# Designing a helical binder for a magnesium chelatase surface

The surface covered here is a mixed one. Strands present two tryptophans, with a glutamate and an arginine close by. A neighbouring strand offers a leucine and a threonine, and helices alongside carry both acidic residues and arginines. A binder therefore has to bury greasy and aromatic surface while matching charges of either sign around it.

The target is magnesium chelatase from Diaphorobacter sp. HDW4B, possibly a single domain of it. The binder is an 80-residue miniprotein that meets this surface with two helices. All structures and all changes in binding described below were computed; none was measured in a laboratory.

Target sequence: MLDCSSSMVTGGGLARAKGVLLDLFREAYQQREHVALICFGGEGVQLRLAPCKASAWSDDWVEPIGGGGGTPLAQALENASNLLAAHGGPAMQGWLWLLTDARTREVPPKPSHADEIRVLDFESGVVRLGRVSSLAKDWGVDCLTL

Starting binder sequence: SPESPARVDARLFRLLKRIERGDHQEFLDAARRVADGRRRGAPPEELSDLTLDLEIASANLRNATTAVQQVEGRMARAAQ

Here is the predicted structure of the unmutated complex.
């Protein structure tokens, strides 16, 4: 899940998150995994990449991903949970990677249907709200600042 | 779940090490650009932009290094 809100753009977090996303895809490719990408921002929640086998995608694939507007985090999490439920199975482990600065007043519950959740914090600037760390703490999941 | 917590952290460690290596290279490149701009006597506005890029690259590398250390420390404690 990639946060494409205006705060991600103006803070430089979106460019950073795109680089991290390519590294995630490269690791998934080496492990012969399936991936999907949900982007969320002012244009709402978009399934940018439908579930498929990971490929060695380049910078050219992520560069067109633009941002702006609000942060529909709760709806994006629901869509991601539904996607994992639809493509899960007994032999499959569902991973949810959330790349966000969490610049929203929403306090969504922990998403269901993910076996593992990793939250990557892209909050920047001199006034940090710490909302990503607080969200991950509420869910009891790992949070790493990048 | 087919993966153990230790394998999950090892995979996360590999991802973070890749990120850290890329950030280290970006830091070196940004530092080189500042040094080259100073040597050329570049305009103050250009030097300001290059210095900002270096500050961003430095923060990114510091964050990646901290993240690696956090996961590495967790893995070391789990091995006891």
């Amino acid at each position: 899940m990639l946060d494409c809100s205006s705060s991600m753009v103006t803070g430089g977090g979106l460019a950073r998150a795109k680089g991290v996303l390519l590294d995630l895809f490269r690791e998934a490719y080496q492990q012969r995994e399936h991936v999907a990408l949900i982007c969320f921002g002012g244009e709402g929640v978009q399934l940018r990449l439908a579930p498929c086998k990971a490929s060695a995608w380049s910078d050219d694939w992520v560069e067109p991903i633009g941002g702006g507007g609000g942060t529909p985090l709760a709806q994006a999490l629901e869509n991601a949970s539904n996607l994992l439920a639809a493509h899960g199975g007994p032999a499959m482990q569902g991973w949810l990677w959330l790349l966000t600065d969490a610049r929203t007043r929403e306090v969504p519950p922990k998403p269901s249907h993910a076996d593992e959740i990793r939250v990557l914090d892209f909050e920047s600037g001199v006034v940090r709200l710490g909302r990503v760390s607080s969200l991950a703490k509420d869910w009891g999941v790992d949070c790493l600042t990048l | 779940s087919p993966e153990s917590p230790a394998r999950v952290d090892a995979r996360l460690f590999r991802l973070l090490k890749r990120i850290e290596r890329g950030d280290h290279q970006e830091f070196l490149d940004a530092a080189r650009r500042v040094a080259d701009g100073r040597r050329r006597g570049a305009p103050p506005e250009e030097l300001s932009d290059l210095t900002l890029d270096l500050e961003i690259a430095s923060a990114n590398l510091r964050n990646a290094t901290t993240a690696v250390q956090q996961v590495e420390g967790r893995m070391a404690r789990a091995a006891q």

In the starting model, binder helix 1 ran over target W95 and W97 and along the target helices, while binder helix 2 lay against target L144, T145 and L146. Each variant was compared with the template, meaning the best design so far, and a variant became the new template only if it was predicted to bind better.

## R74L

The R74L variant showed reduced predicted binding to the target. R74, on binder helix 2, had formed a salt bridge with target D142. Leucine has no charge to offer that aspartate, and the model did not place the new side chain with confidence. The lost charge pairing is a reasonable inference for the drop. The template kept R74.

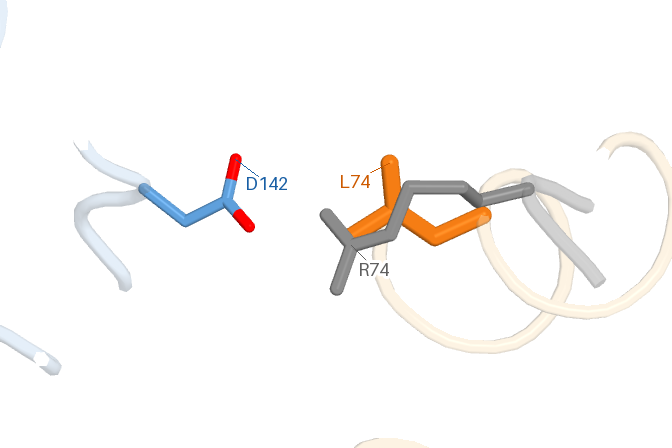
Close-up of R74L, with target residue D142 drawn. Only one of the repeated predictions is pictured each time, with dashes for its possible hydrogen bonds; the text follows the consensus of the predictions, so the two can differ.

## R14A

The R14A variant was predicted to bind the target about as well as the template. R14 sits on binder helix 1, where it made a salt bridge with target E27. Alanine made no lasting contact, and the hydrogen bond from binder R18 to target Q30 also disappeared. That the prediction held steady suggests this salt bridge contributed little overall. The template was unchanged.

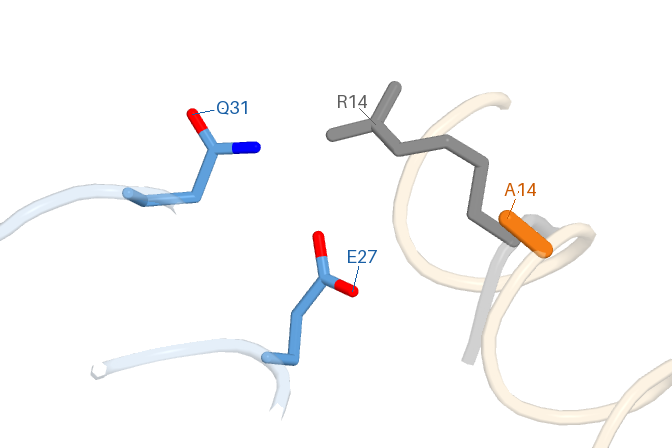
Close-up of R14A, with target residues E27 and Q31 drawn.

## N63M + A67L

According to the structural model, N63M + A67L greatly decreased binding to the target. Both positions are on binder helix 2. N63 had packed against target T145 and L146, and its side chain had hydrogen-bonded to the backbone of L146; A67 had rested on target L144. Neither replacement settled into a trustworthy position. Both new side chains are larger, so crowding is a plausible inference, but the pair does not show which change did the damage. Neither was kept.

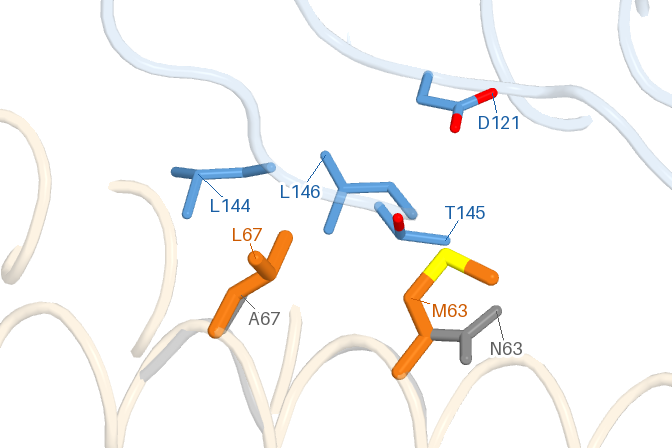
Close-up of N63M + A67L, laid onto the earlier design's pose, with target residues D121, L144, T145 and L146 drawn.

## D23W

Binder with D23W: a weaker predicted hit than the template. Binder D23, on helix 1, had paired its negative charge with target R16. Tryptophan is bulky and uncharged, and its placement was uncertain in the model. The likely reason for the loss is that R16 was left without its acidic partner. D23 stayed in the template.

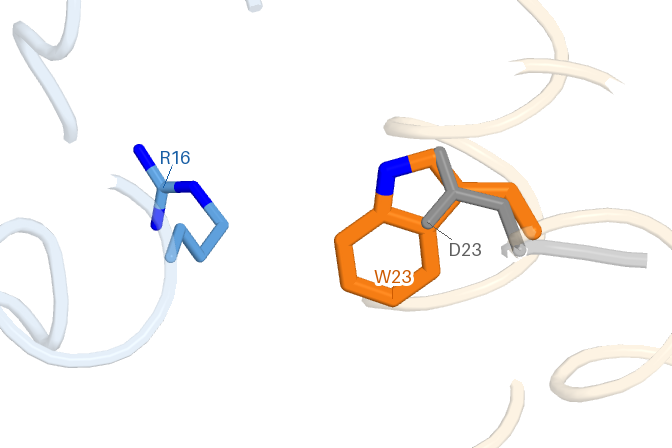
Close-up of D23W, with target residue R16 drawn.

## A67G

A67G was a predicted loss for binding. This change revisited position 67 on its own, going smaller instead of larger. The alanine's methyl group had packed on target L144; glycine has no side chain to do so, and its pose was unreliable. Glycine also tends to loosen helices, so lost packing and lost stiffness are both possible inferences. The template retained A67.

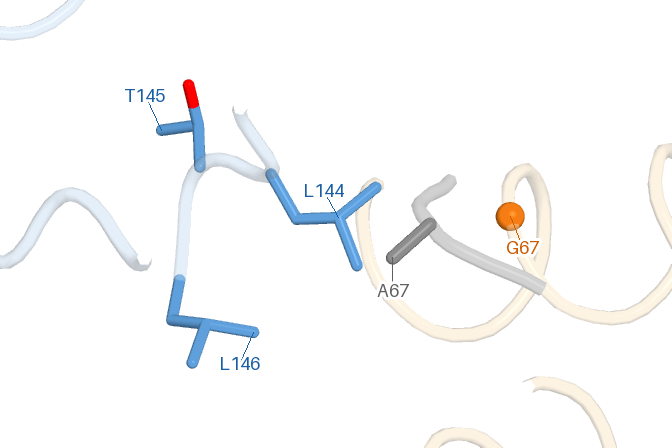
Close-up of A67G, with target residues L144, T145 and L146 drawn.

## R18Q

The R18Q variant showed essentially unchanged predicted binding to the target. R18, on binder helix 1, had packed on target D23 and R26 and hydrogen-bonded to target Q30, but it also brought its positive charge close to that of R26. Glutamine removed the like-charge contact and formed a hydrogen bond with target D23, while giving up the one to Q30. These gains and losses may roughly have cancelled. The template kept R18.

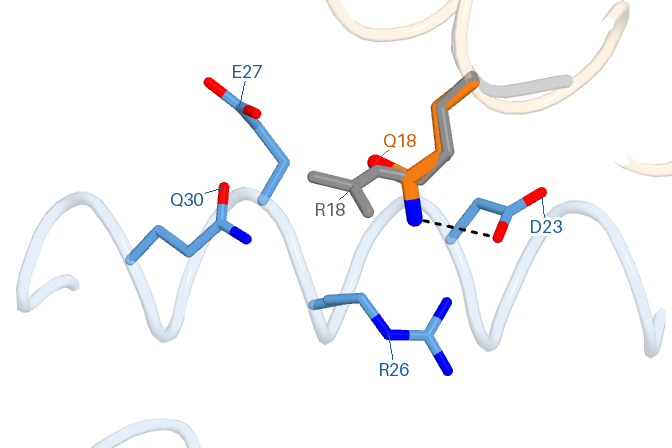
Close-up of R18Q, with target residues D23, R26, E27 and Q30 drawn.

## V71M

The V71M variant was predicted to bind the target less avidly than the template. V71, on binder helix 2, had packed on target L144. Methionine is also hydrophobic, but it is longer and more flexible, and the model could not fix its position with confidence. A compact side chain may simply suit this spot better. V71 remained.

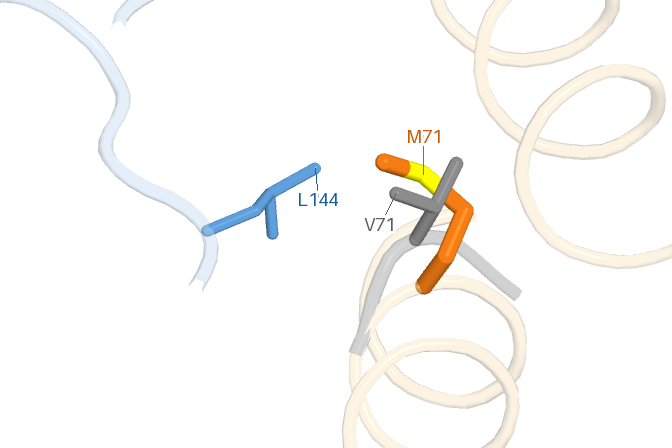
Close-up of V71M, with target residue L144 drawn.

## V8I

According to the structural model, V8I increased binding to the target, and by a large margin. V8, on binder helix 1, had packed on target W95 alone. Isoleucine, one carbon larger and just as greasy, reached W95, W97, E116 and R118. Nearby, binder S4 gained hydrogen bonds to target Q93 and E116, although binder L15 and L16 gave up some packing. The broader contact around position 8 is the likely source of the gain. I8 was carried forward into the new template.

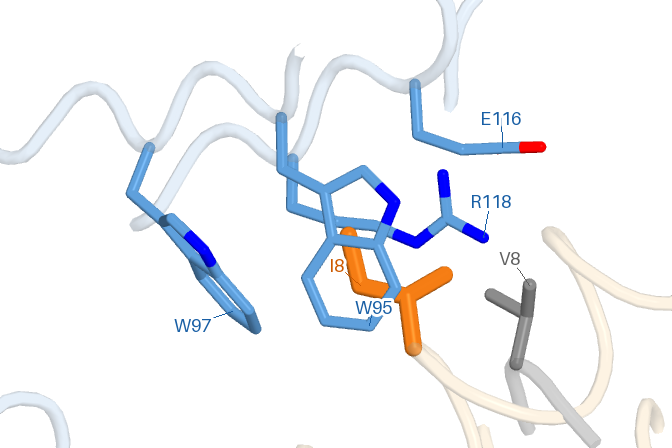
Close-up of V8I, with target residues W95, W97, E116 and R118 drawn.

## I8Y + Q70E

Binder with I8Y + Q70E: a much weaker predicted hit than the template. On helix 1, Y8 hydrogen-bonded to target Q93 and W95 but no longer packed on W97, E116 or R118. On helix 2, Q70 had packed on target L144 and hydrogen-bonded through its side chain to the backbone of C143; E70 instead placed a negative charge near target D142. Either change could have hurt, and the pair does not separate them. Both were dropped.

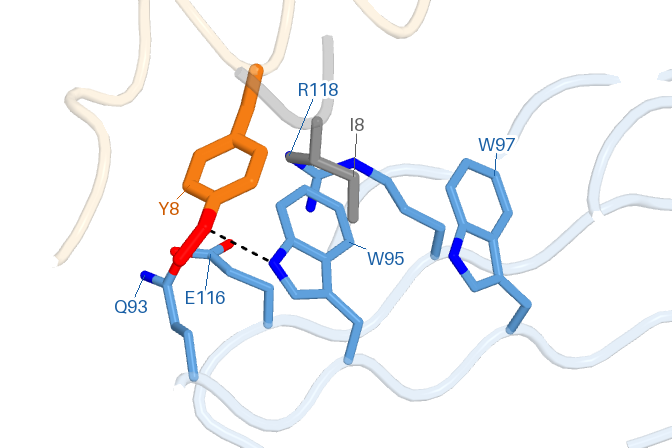
Close-up of I8Y, with target residues Q93, W95, W97, E116 and R118 drawn.

## I19L

I19L was a predicted gain for binding. Position 19 lies on binder helix 1, and in this template its isoleucine packed on target L146. Leucine has the same size and greasiness but branches differently, and it touched target R16 as well as L146. That wider packing may account for the improvement, even though binder Q70 lost its hydrogen bond to the backbone of target C143. L19 joined I8 in the new template.

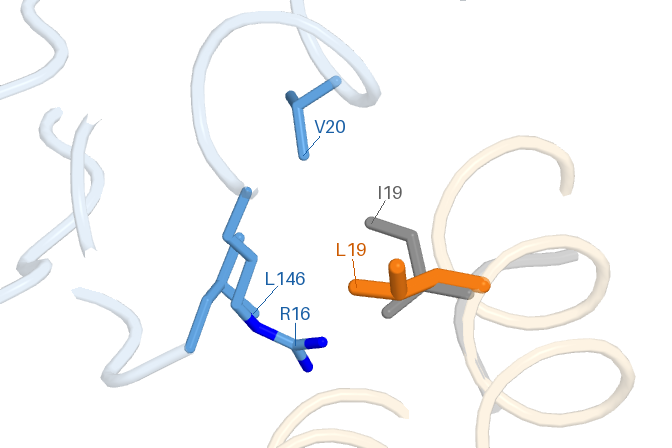
Close-up of I19L, with target residues R16, V20 and L146 drawn.

## D9W + N60D

The D9W + N60D variant showed reduced predicted binding to the target. Binder D9, on helix 1, had made a salt bridge with target R118; W9 packed on R118 and D142 instead. On helix 2, D60 kept the backbone hydrogen bond and the packing that N60 had with target R16, and added a salt bridge to it. An extra salt bridge was therefore not enough to rescue the pair. The contacts do not settle which change was responsible, and the template stayed as it was.

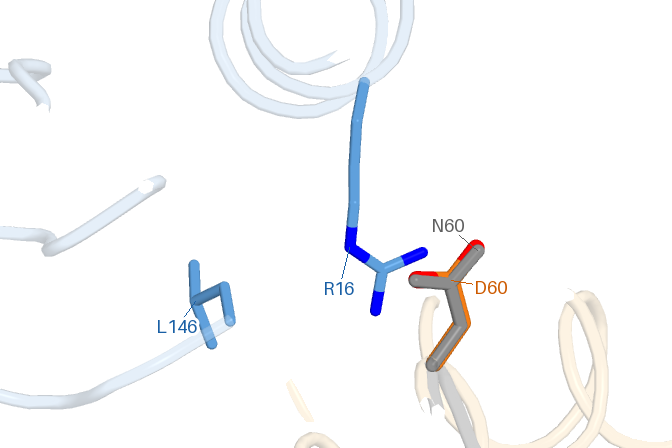
Close-up of N60D, with target residues R16 and L146 drawn.

## S4A + L15V

The S4A + L15V variant was predicted to bind the target more avidly than the template. Both changes trimmed binder helix 1. A4 still packed on target E116 but lost the serine's hydrogen bonds to Q93 and E116. V15 packed on target D23 only, where L15 had also touched V20 and L24. Salt bridges from binder D9 to target R118 and from binder R18 to target E27 vanished too, while L19 gained packing on V20. On balance the contacts do not explain the improvement, and credit cannot be split between the two changes. Both were carried forward.

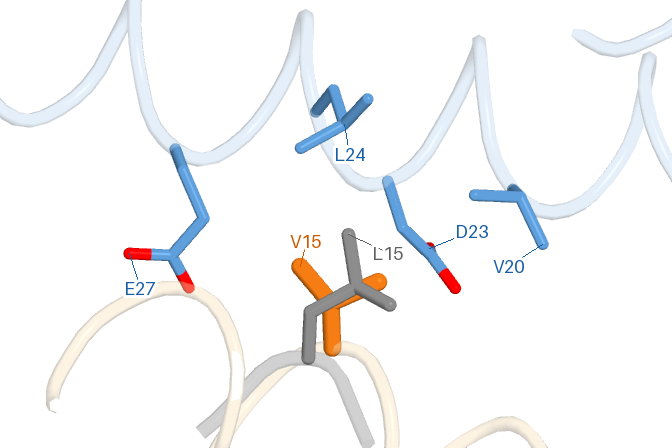
Close-up of L15V, with target residues V20, D23, L24 and E27 drawn.

## I8Y

According to the structural model, I8Y sharply decreased binding to the target. Here tyrosine was tested at position 8 alone. It hydrogen-bonded to target E33 and packed on W95, but the isoleucine's contacts with W97, E116 and R118 were gone, as was the packing of neighbouring binder residues A4, P5 and R7. The inference is that a bulky, partly polar ring fits this spot poorly, and that one hydrogen bond did not make up for the lost packing. I8 stayed.

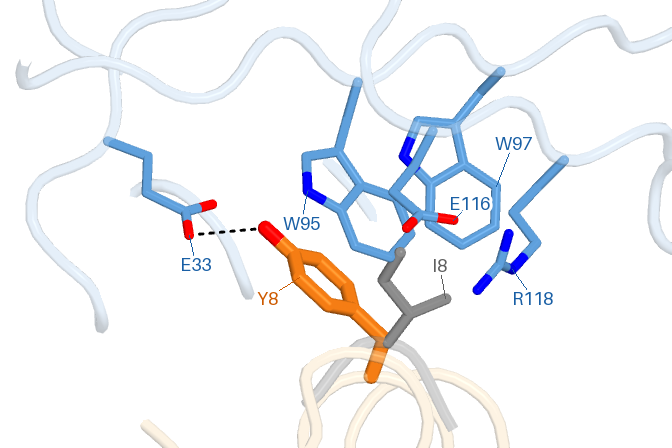
Close-up of I8Y, with target residues E33, W95, W97, E116 and R118 drawn.

## R7L

Binder with R7L: a predicted hit comparable to the template. R7, on binder helix 1, had packed on target W95, while the shorter leucine only grazed that tryptophan. Little seems to have depended on this contact, perhaps because other binder residues also cover W95. The template kept R7.

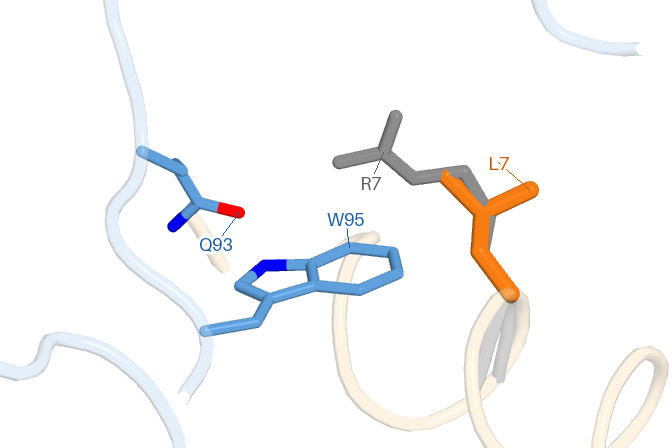
Close-up of R7L, with target residues Q93 and W95 drawn.

## I8V

I8V was predicted to be binding-neutral. This change put the original valine back at position 8, now in a design altered elsewhere. V8 packed on target W95, W97, E116 and R118, just as I8 did. Shared contacts fit the shared outcome, and they suggest that the earlier advantage of isoleucine depended on the surrounding sequence. The template was left with I8.

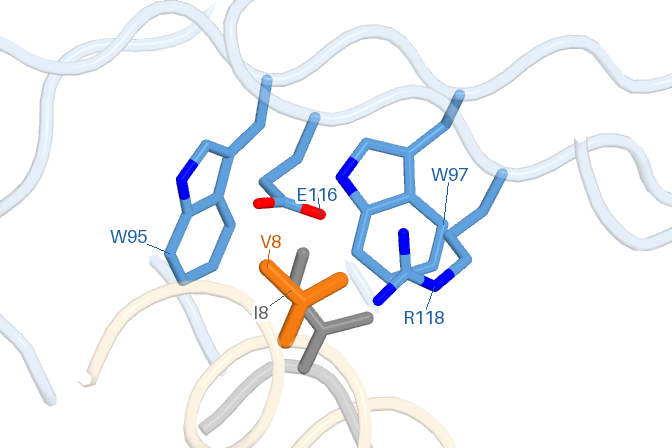
Close-up of I8V, with target residues W95, W97, E116 and R118 drawn.

## R11Y

The R11Y variant showed reduced predicted binding to the target. R11, on binder helix 1, packed on target E27 and W95 and formed a salt bridge with E33. Tyrosine kept the packing, extended it to Q31 and E33, and hydrogen-bonded to E33. What it could not supply was a positive charge beside an acidic patch, which is the likeliest reason for the loss. R11 was retained.

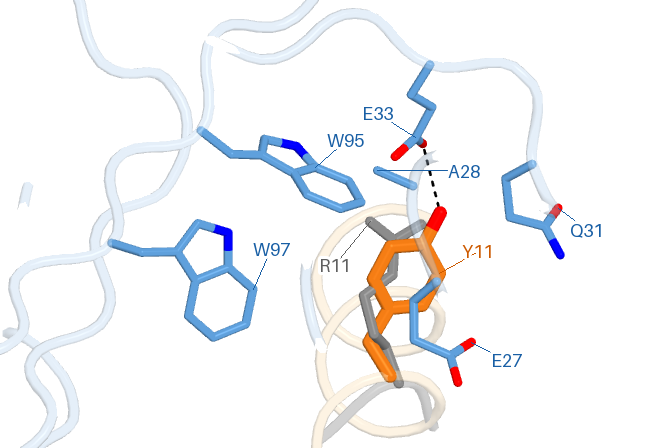
Close-up of R11Y, with target residues E27, A28, Q31, E33, W95 and W97 drawn.

## P5Q + I56T

The P5Q + I56T variant was predicted to bind the target about as well as the template. P5, near the start of binder helix 1, had packed on target E116; Q5 made only slight contact with R118. Position 56, on helix 2, had no lasting contact with the target before or after. Neither site appears to carry much of the interface, though opposing effects within the pair cannot be excluded. Neither change was kept.

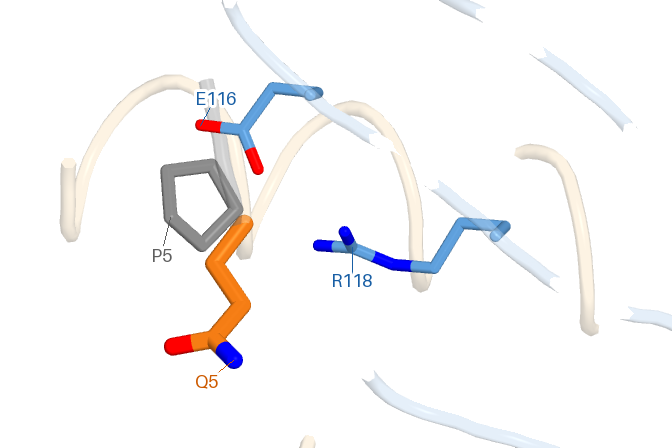
Close-up of P5Q, with target residues E116 and R118 drawn.

## R7K

According to the structural model, R7K left binding to the target essentially unaffected. Lysine preserved the positive charge at position 7 but, like leucine, made only fleeting contact with target W95. With charged and uncharged replacements both tolerated, neither the charge nor the packing of R7 looks critical. The template did not change.

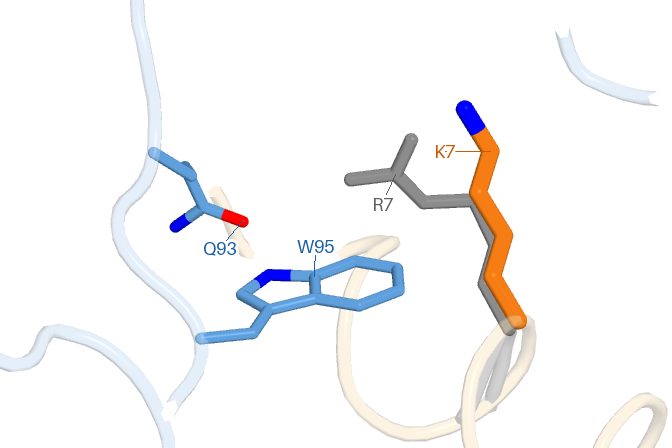
Close-up of R7K, with target residues Q93 and W95 drawn.

## V15A

Binder with V15A: a predicted hit comparable to the template. V15, on binder helix 1, packed on target D23, and the smaller alanine scarcely reached it. Some contacts from binder P5, N60 and Q70 also went, while A4 gained packing on W95. The side chain at position 15 therefore seems to add little in this template, which kept V15.

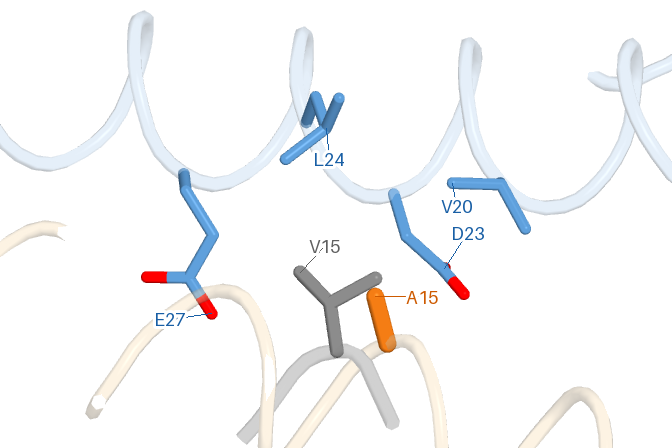
Close-up of V15A, with target residues V20, D23, L24 and E27 drawn.

## The final design

The best design overall was the template that emerged from S4A + L15V. It carried S4A, V8I, L15V and I19L, and was predicted to bind far better than the starting binder.

Final binder sequence: SPEAPARIDARLFRVLKRLERGDHQEFLDAARRVADGRRRGAPPEELSDLTLDLEIASANLRNATTAVQQVEGRMARAAQ

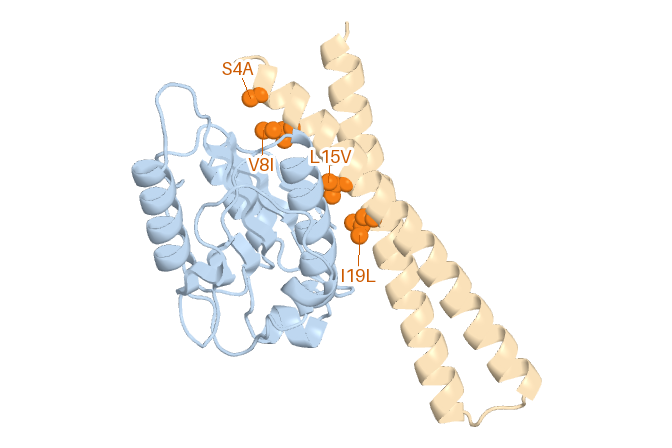
The whole final complex, with the target in pale blue, the binder in pale orange, and the side chains that differ from the start as orange spheres.

## What this target wants from a binder

The predictions favored a compact, branched hydrophobic residue at binder position 8, packed among target W95, W97, E116 and R118. Isoleucine was far better than valine in the starting design but equivalent to it later, whereas tyrosine was much worse when tested alone. Position 19 favored leucine over isoleucine, close to target R16 and L146.

Charge mattered at particular places. The predictions favored an arginine at position 11 facing target E33, an aspartate at position 23 facing target R16, and an arginine at position 74 facing target D142. Not every salt bridge carried weight, however: R14 could lose its partner, target E27, with little predicted effect.

Where helix 2 meets target L144, small and compact side chains were favored. Alanine at 67 was better than glycine, and valine at 71 was better than methionine. Enlarging position 67 to leucine failed only in company with N63M, so that lesson remains tentative, as does any verdict on position 63.

Positions 7, 15 and 18 tolerated the replacements tried, which makes them possible places to adjust other properties. Positions 5 and 56 looked tolerant too, but were tested only together. The benefit of S4A + L15V belongs to the pair, and the harm from D9W + N60D cannot be assigned to either change.

The main things to avoid are a bulky aromatic at position 8, uncharged replacements at 11, 23 and 74, and the assumption that an added polar contact will pay for lost packing or a lost charge.